# Designing an antibody against a Thorarchaeota AsnC/Lrp domain

The target is the transcription regulator AsnC/Lrp ligand binding domain-containing protein from a Thorarchaeota archaeon.

Target sequence: MTVTAYILLNVEMSAQPAVLEALKKMEPIREVHIIFGAFDIIVKAEFEDNVHLGSFIVDELKSLEGVLEAQTNVCAADL

Starting antibody Fv, numbered sequentially along each chain: VH: QVQLVQSGAEVRKPGASTKVSCKASGYDFTSYNMHWVRQAPGQGLEWMGIILTKTGIATYAQKLQGRVTMTRDTSTSTVYMELSSLRSEDTAVYYCARIDSSSKEQRDALVYWGQGTLVTVSS VL: QSVLTQPSSVSGTPGQRVTISCSGSSSNIGSNDVNWYQQLPGTAPKLLIYGNSNRASGVPDRFSGSKSGTSASLAISGLQSEDEADYYCAAYDNSLSAMVFGGGTKLTVL

In silico complex, binder last:
């Protein structure tokens, strides 16, 4: 059973290439894309459960310098 | 208070390398990235690149790719910029700089600057 | 050559209003915020304006910034002798994946 989330990031723009490189090395990350609009990057990530998701946000994602804001959107269960 | 203190002025010959240090204090070093900006005498500012201080991953201005390397030592809160294959046009004052906060409006606004390091390339 | 174009110099007399232009393209000023720096002789640059129009801490309200399309402008009203400095605009450029600066404008107070 897995939890899928789409995480929207705002970053220090000059750091964007380096942040993308750092994100691609993180185990839970499945997709990383530059986007336009209110946010700069969208990430698709998969986790064992919500506890692992929460730990990732606090310990890895928000602690990565150059990430200014993160908005987490957890996917609903299968419809 | 945030301080960025750089190494002293250097004189180098063409073809040599230079390595400038920037020691940070007054904040959590790995919470902020570090930019490098240079300024040739009587000229404008030129962005050189940025290093993510936590991971050590860096991005460089395309014209300097292959000649510049940025590194850091988290144990001493110090960032380094090394420029190789020096030419006379590399004569400049080299600055380290960082943003003030994580707010979106300030996300590329460089608030804290080192005092600058003059690197002179002459034969 | 920088893609951001500034006049090389401007001048004014005390009490007047001067403006400094900064011309870019859709990949920089047209897409991203403009910051302005003041540089006094022999010193590091000092942030003056961020996010197109916000004054940095301690900057007098006679300094103002604006942006329209692919161009930005710094205005200094009530010009004073201590405003004599070099001024640089800056923005992130999406095509270059880099911060870019204007060539700088020397302001002379006559």
């Amino acid at each position: 059973m897995t939890v899928t989330a789409y995480i929207l990031l705002n970053v220090e723009m000059s750091a964007q290439p380096a942040v993308l490189e750092a994100l691609k090395k993180m185990e839970p990350i499945r997709e990383v894309h530059i986007i336009f609009g209110a946010f700069d990057i969208i990430v698709k990530a998969e986790f064992e459960d919500n506890v692992h998701l929460g730990s990732f946000i606090v310990d890895e994602l928000k602690s990565l310098e150059g990430v200014l804001e993160a908005q987490t959107n957890v996917c609903a269960a299968d419809l | 208070q945030v301080q960025l203190v750089q190494s002293g002025a250097e004189v180098r010959k063409p073809g040599a390398s230079t390595k400038v240090s920037c020691k940070a204090s007054g904040y959590d070093f790995t919470s902020y990235n570090m930019h490098w900006v240079r300024q040739a005498p009587g000229q404008g500012l030129e962005w050189m690149g940025i290093i993510l201080t936590k991971t050590g991953i860096a991005t460089y201005a395309q014209k300097l790719q292959g000649r510049v390397t940025m590194t850091r030592d988290t144990s001493t809160s110090t960032v380094y910029m090394e420029l190789s294959s020096l030419r006379s046009e590399d004569t400049a004052v080299y600055y380290c700089a960082r943003i003030d906060s994580s707010s979106k409006e300030q996300r590329d606004a460089l608030v804290y600057w080192g005092q600058g390091t003059l690197v002179t390339v002459s034969s | 050559q920088s893609v951001l174009t500034q006049p090389s110099s401007v001048s004014g007399t005390p009490g007047q209003r001067v403006t400094i232009s900064c011309s870019g393209s859709s990949s920089n000023i047209g897409s991203n915020d403009v910051n302005w720096y003041q540089q006094l002789p022999g010193t590091a640059p000092k942030l003056l304006i961020y996010g197109n129009s916000n004054r940095a801490s301690g900057v007098p309200d006679r300094f103002s910034g604006s942006k329209s399309g692919t161009s930005a402008s710094l205005a200094i009203s009530g010009l004073q002798s201590e405003d004599e400095a070099d001024y640089y605009c800056a923005a992130y450029d999406n095509s270059l994946s880099a911060m870019v600066f204007g060539g700088g404008t020397k302001l002379t107070v006559l």

All structures and binding effects here are computed, and none has been tested experimentally.

## The heavy chain around target E12 and S14

What happens when the first trial applies heavy I99R to the starting design, the baseline?

Predicted affinity is essentially unchanged, so the baseline stays. In CDR-H3, I99 packs against target E12. Arginine keeps that contact and adds a salt bridge, while heavy D108 also settles against E12. However, heavy S102 loses target L68, so the gains and losses may cancel.

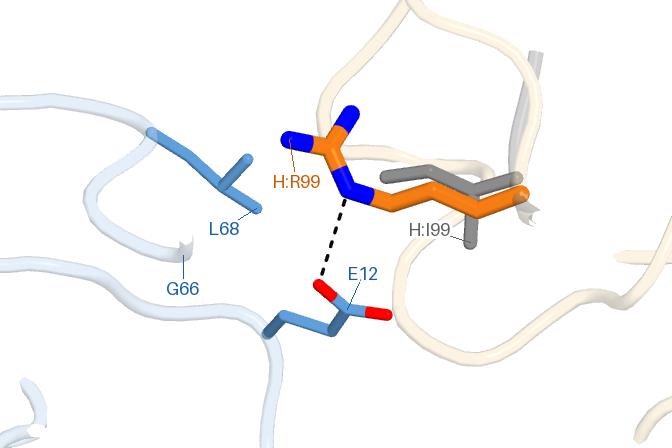
Heavy I99R beside target E12, G66 and L68, with the old side chain gray, the new one orange and target residues blue. Each close-up shows one of several predicted models, with close polar atoms joined by dashes; the description keeps to bonds found in a majority of the models.

How does heavy I50F + I57V compare?

The pair ranks far worse and is dropped. In the baseline's CDR-H2, I50 rests on target S14 and A15, and I57 on A18 and A22. The mutant cannot be placed reliably on the target. Phenylalanine may crowd these small helix residues, but the trial does not separate the two mutations.

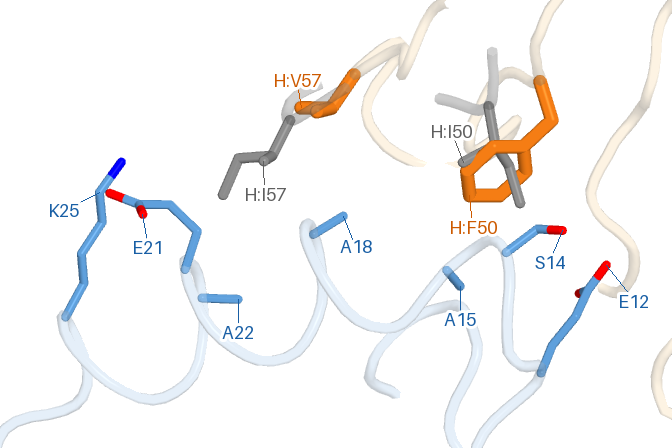
Heavy I50F + I57V with target S14, A15, A18 and A22.

What does heavy N33K do in CDR-H1?

Predicted affinity falls sharply, and N33 stays. The asparagine hydrogen-bonds to target E12 and packs against E65. Lysine might seem a natural partner for two glutamates, yet it yields no trustworthy model of the complex. Its long, charged side chain may not fit here.

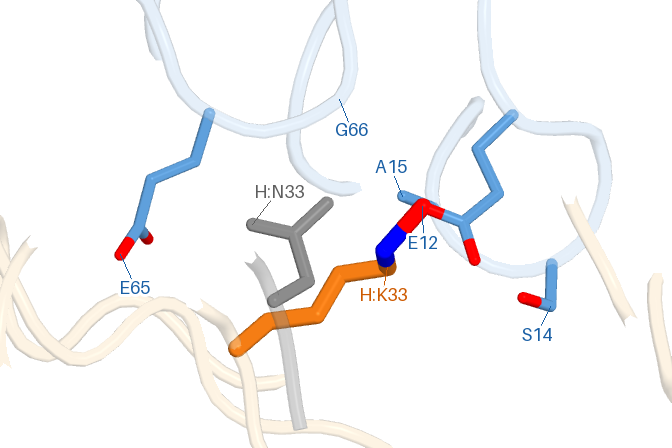
Heavy N33K near target E12, E65 and G66.

What follows from heavy S102W + D108K, both in CDR-H3?

This design is predicted to bind far worse and is set aside. S102 normally touches target L68. D108 lies near the like-charged E12, but it also packs on M13 and hydrogen-bonds to the M13 and S14 backbone and the S14 side chain. The mutant's placement is uncertain. Lysine cannot accept those hydrogen bonds and tryptophan adds considerable bulk, so either could be responsible.

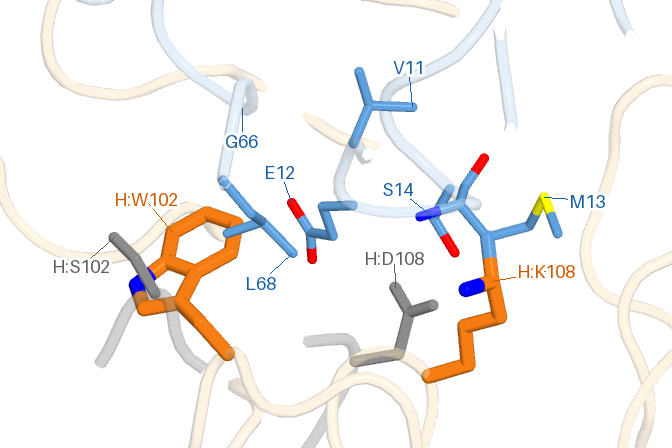
Heavy S102W + D108K with target E12, M13, S14 and L68.

How does heavy D108N + light S97R fare?

Predicted affinity decreases, leaving the baseline in place. Asparagine removes the charge near target E12 with little change in shape, while arginine enlarges a CDR-L3 residue that only grazes target P17. No dependable binding geometry emerges. Aspartate may suit the nearby backbone amides better, though the arginine could also be the cause.

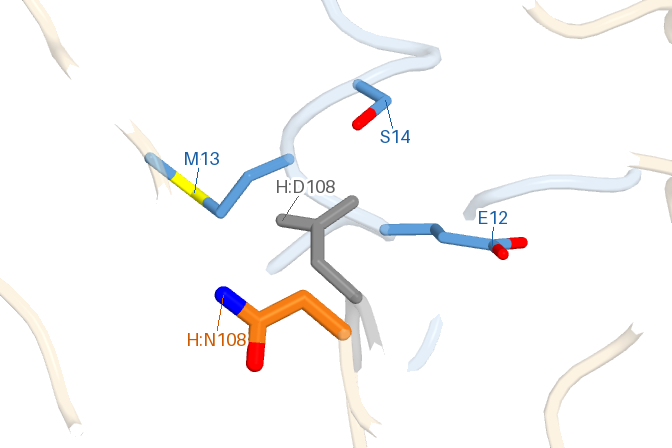
Heavy D108N beside target E12, M13 and S14.

## CDR-L3 and the first two heavy-chain loops

What is the effect of light Y92M?

It is predicted to diminish binding greatly and is not kept. Y92, in CDR-L3, lies against target M13 and S14. With methionine, the model settles on no convincing arrangement, suggesting that a flexible chain cannot replace this broad, rigid ring.

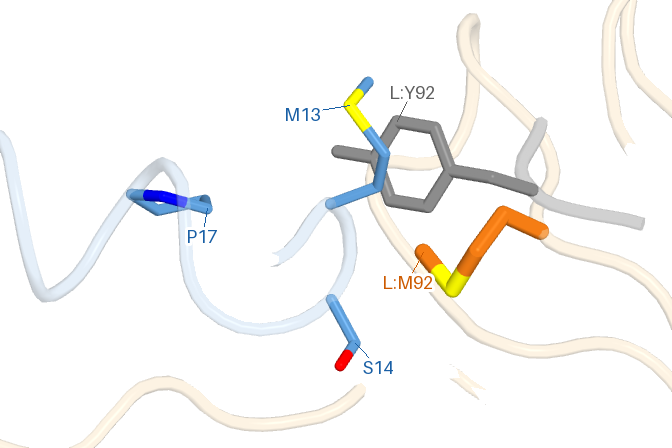
Light Y92M with target M13, S14 and P17.

Where does heavy M34I rank?

It ranks about level with the baseline, which is retained. Neither side chain at this CDR-H1 position makes lasting contact with the target, consistent with a hydrophobic swap that changes little.

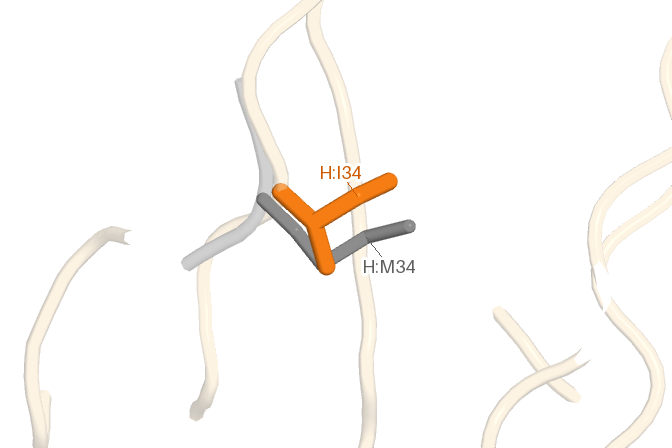
Heavy M34I, with no target residue near enough to draw.

What happens with heavy L52Y?

Predicted affinity drops steeply, so leucine remains. This CDR-H2 residue nestles against target A18, V19 and E65. The tyrosine variant has no reliably modeled complex, perhaps because the site needs a side chain close to leucine in size and shape.

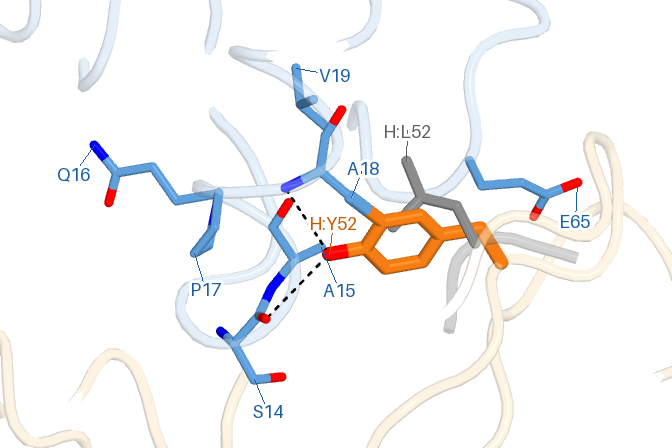
Heavy L52Y among target A18, V19 and E65.

How does heavy T55V, further along that loop, compare?

It is predicted to bind better and becomes the baseline. Threonine only brushes target L64 and E65, whereas valine packs against L64. Swapping a hydroxyl for a methyl preserves the branched shape and probably gives that leucine a more suitable nonpolar neighbor.

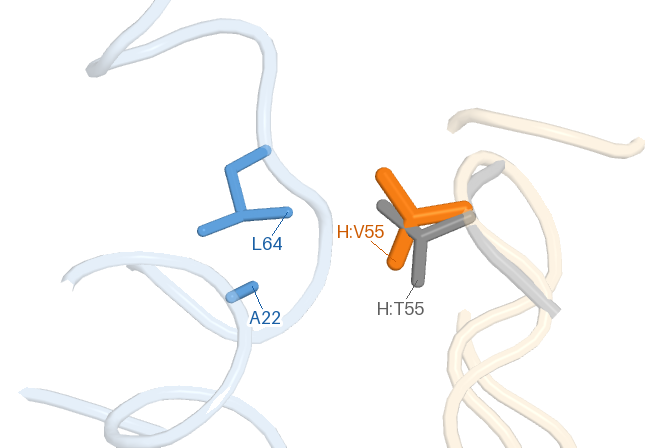
Heavy T55V with target A22 and L64.

What does heavy N33P do on this baseline?

Predicted affinity rises, and the mutation is carried forward with T55V. Proline gives up the hydrogen bond to target E12, keeps the E65 contact and adds G66. Heavy D108 also comes to rest against E12. Taken with N33K, this suggests that a compact fit matters more here than a polar partner for the glutamates.

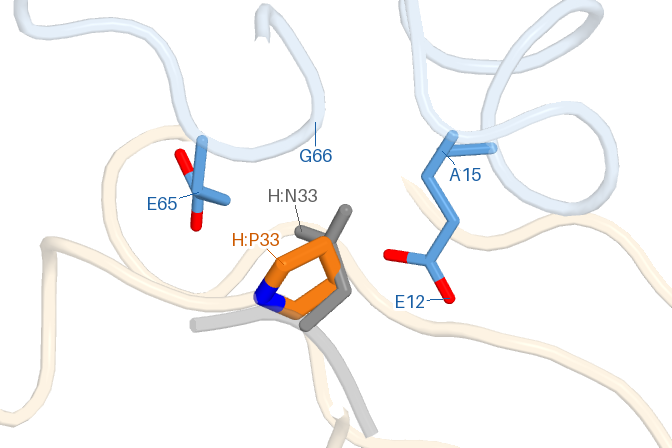
Heavy N33P near target E12, E65 and G66.

## Heavy and light loops around target M13 and E65

What comes of heavy I57V + D108S?

The combination ranks worse and is discarded. Valine retains isoleucine's contacts with target A18, E21 and A22. Serine still touches M13, but loses the packing on E12 and aspartate's hydrogen bonds to M13 and S14. Heavy K104 also leaves target N10, although heavy P33 gains E12 and heavy R107 forms a backbone hydrogen bond with M13. The missing aspartate bonds are a plausible cause, but neither mutation is tested alone.

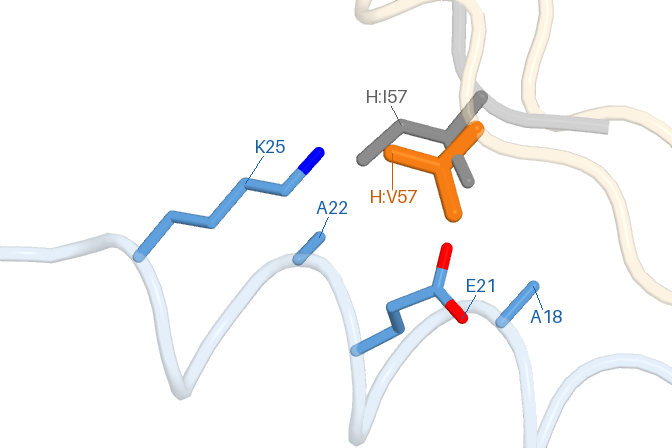
Heavy I57V with target A18, E21 and A22.

How does heavy Y32L + L52P turn out?

Predicted affinity decreases greatly, and neither mutation is kept. At CDR-H1 position 32, both residues merely skim target E65. Proline at 52 holds A18 but loses V19 and E65. Heavy W47 also loses target S14, heavy K54 its hydrogen bond to S63, and heavy V55 its contact with L64. As with L52Y, the leucine's fit appears hard to replace, though Y32L may contribute.

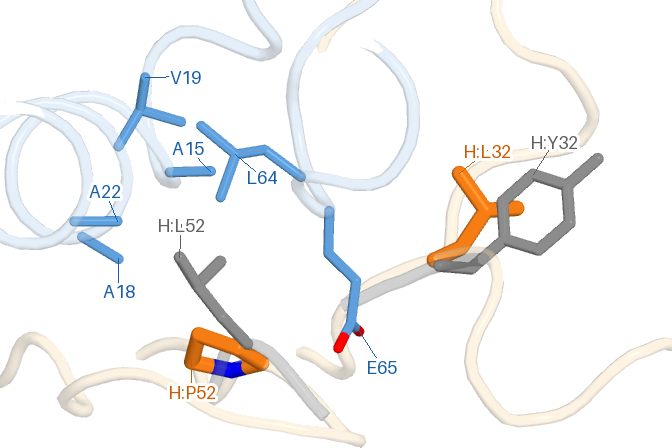
Heavy Y32L + L52P with target A18, V19, L64 and E65.

What does heavy D100L do in CDR-H3?

Predicted binding holds about steady, and the baseline stands. Neither residue consistently reaches the target. Heavy W47 loses target S14 and heavy S102 loses L68, with no evident cost.

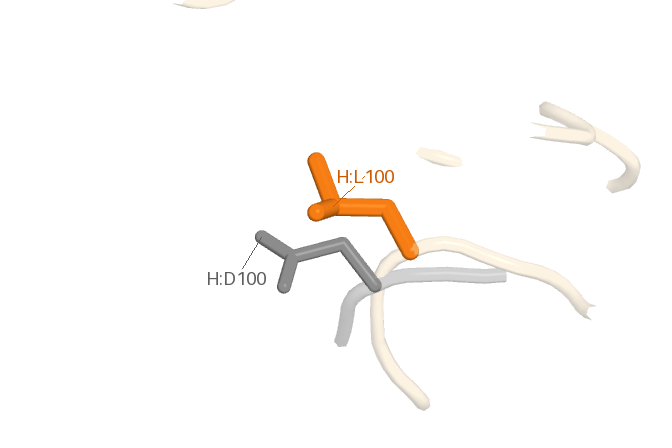
Heavy D100L, with no target residue within drawing range.

What is the result of heavy T53P + light N32Y?

The pair is predicted to boost binding and joins the baseline. In CDR-H2, proline trades threonine's hydrogen bonds to target E65 for packing against it, and heavy K54 gains packing there too. In CDR-L1, tyrosine lies against target M13, which asparagine hardly reaches. Proline may stiffen its loop, and aromatic rings pair well with methionine, but their separate contributions are unknown.

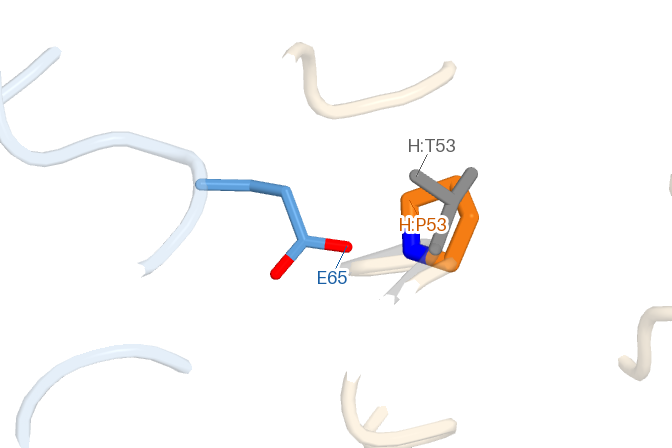
Heavy T53P beside target E65.

How does light N94D compare?

Predicted affinity stays about the same, so N94 remains. This CDR-L3 position has no persistent target contact before or after, and the added charge appears to matter little.

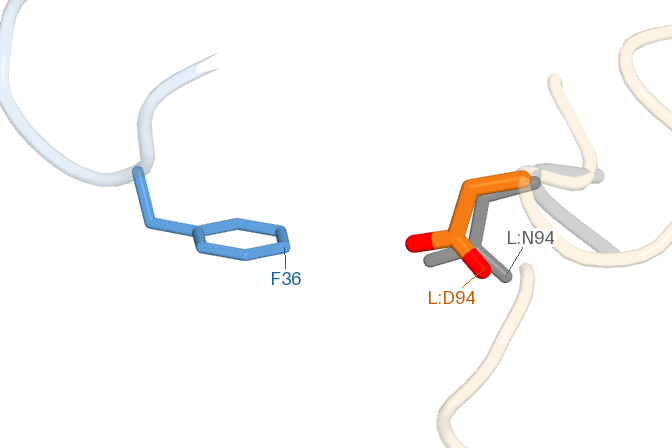
Light N94D with target F36.

## What the target wants from a binder

The best design carries heavy N33P + T53P + T55V and light N32Y. It ranks far better than the start, with a confidently modeled interface.

Its sequence: VH: QVQLVQSGAEVRKPGASTKVSCKASGYDFTSYPMHWVRQAPGQGLEWMGIILPKVGIATYAQKLQGRVTMTRDTSTSTVYMELSSLRSEDTAVYYCARIDSSSKEQRDALVYWGQGTLVTVSS VL: QSVLTQPSSVSGTPGQRVTISCSGSSSNIGSYDVNWYQQLPGTAPKLLIYGNSNRASGVPDRFSGSKSGTSASLAISGLQSEDEADYYCAAYDNSLSAMVFGGGTKLTVL

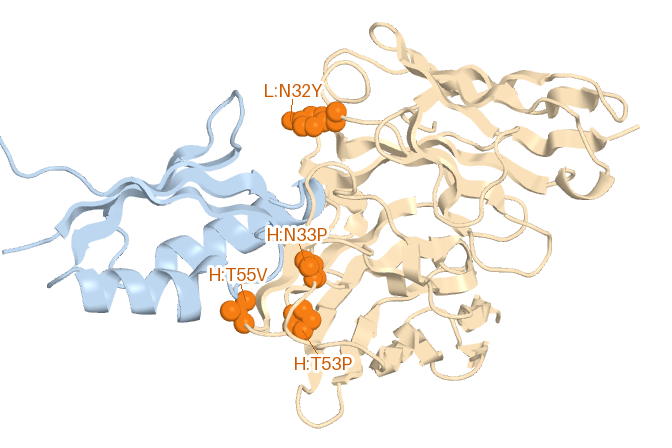
The whole final complex, with the target pale blue, the antibody pale orange and side chains that differ from the start as orange spheres.

The predictions favor compact nonpolar side chains along target L64–G66: valine at heavy 55 and proline at heavy 33. Against the helix spanning target S14–A22, they support keeping heavy L52, with I50 and I57 alongside. Around target M13, they favor an aromatic ring at light 92. Tyrosine at light 32 and proline at heavy 53 are favored as a pair.

Polar contacts complete the modeled interface: heavy H35 bonds to target E12, heavy K54 to S63, heavy R107 to D40, and heavy D108 to M13 and S14. Every design replacing D108 ranks worse, though each carries a second mutation.

The predictions argue against lysine at heavy 33, tyrosine at heavy 52 and methionine at light 92. Adding positive charge near target E12 brings no predicted gain, nor do the mutations at positions that miss the target.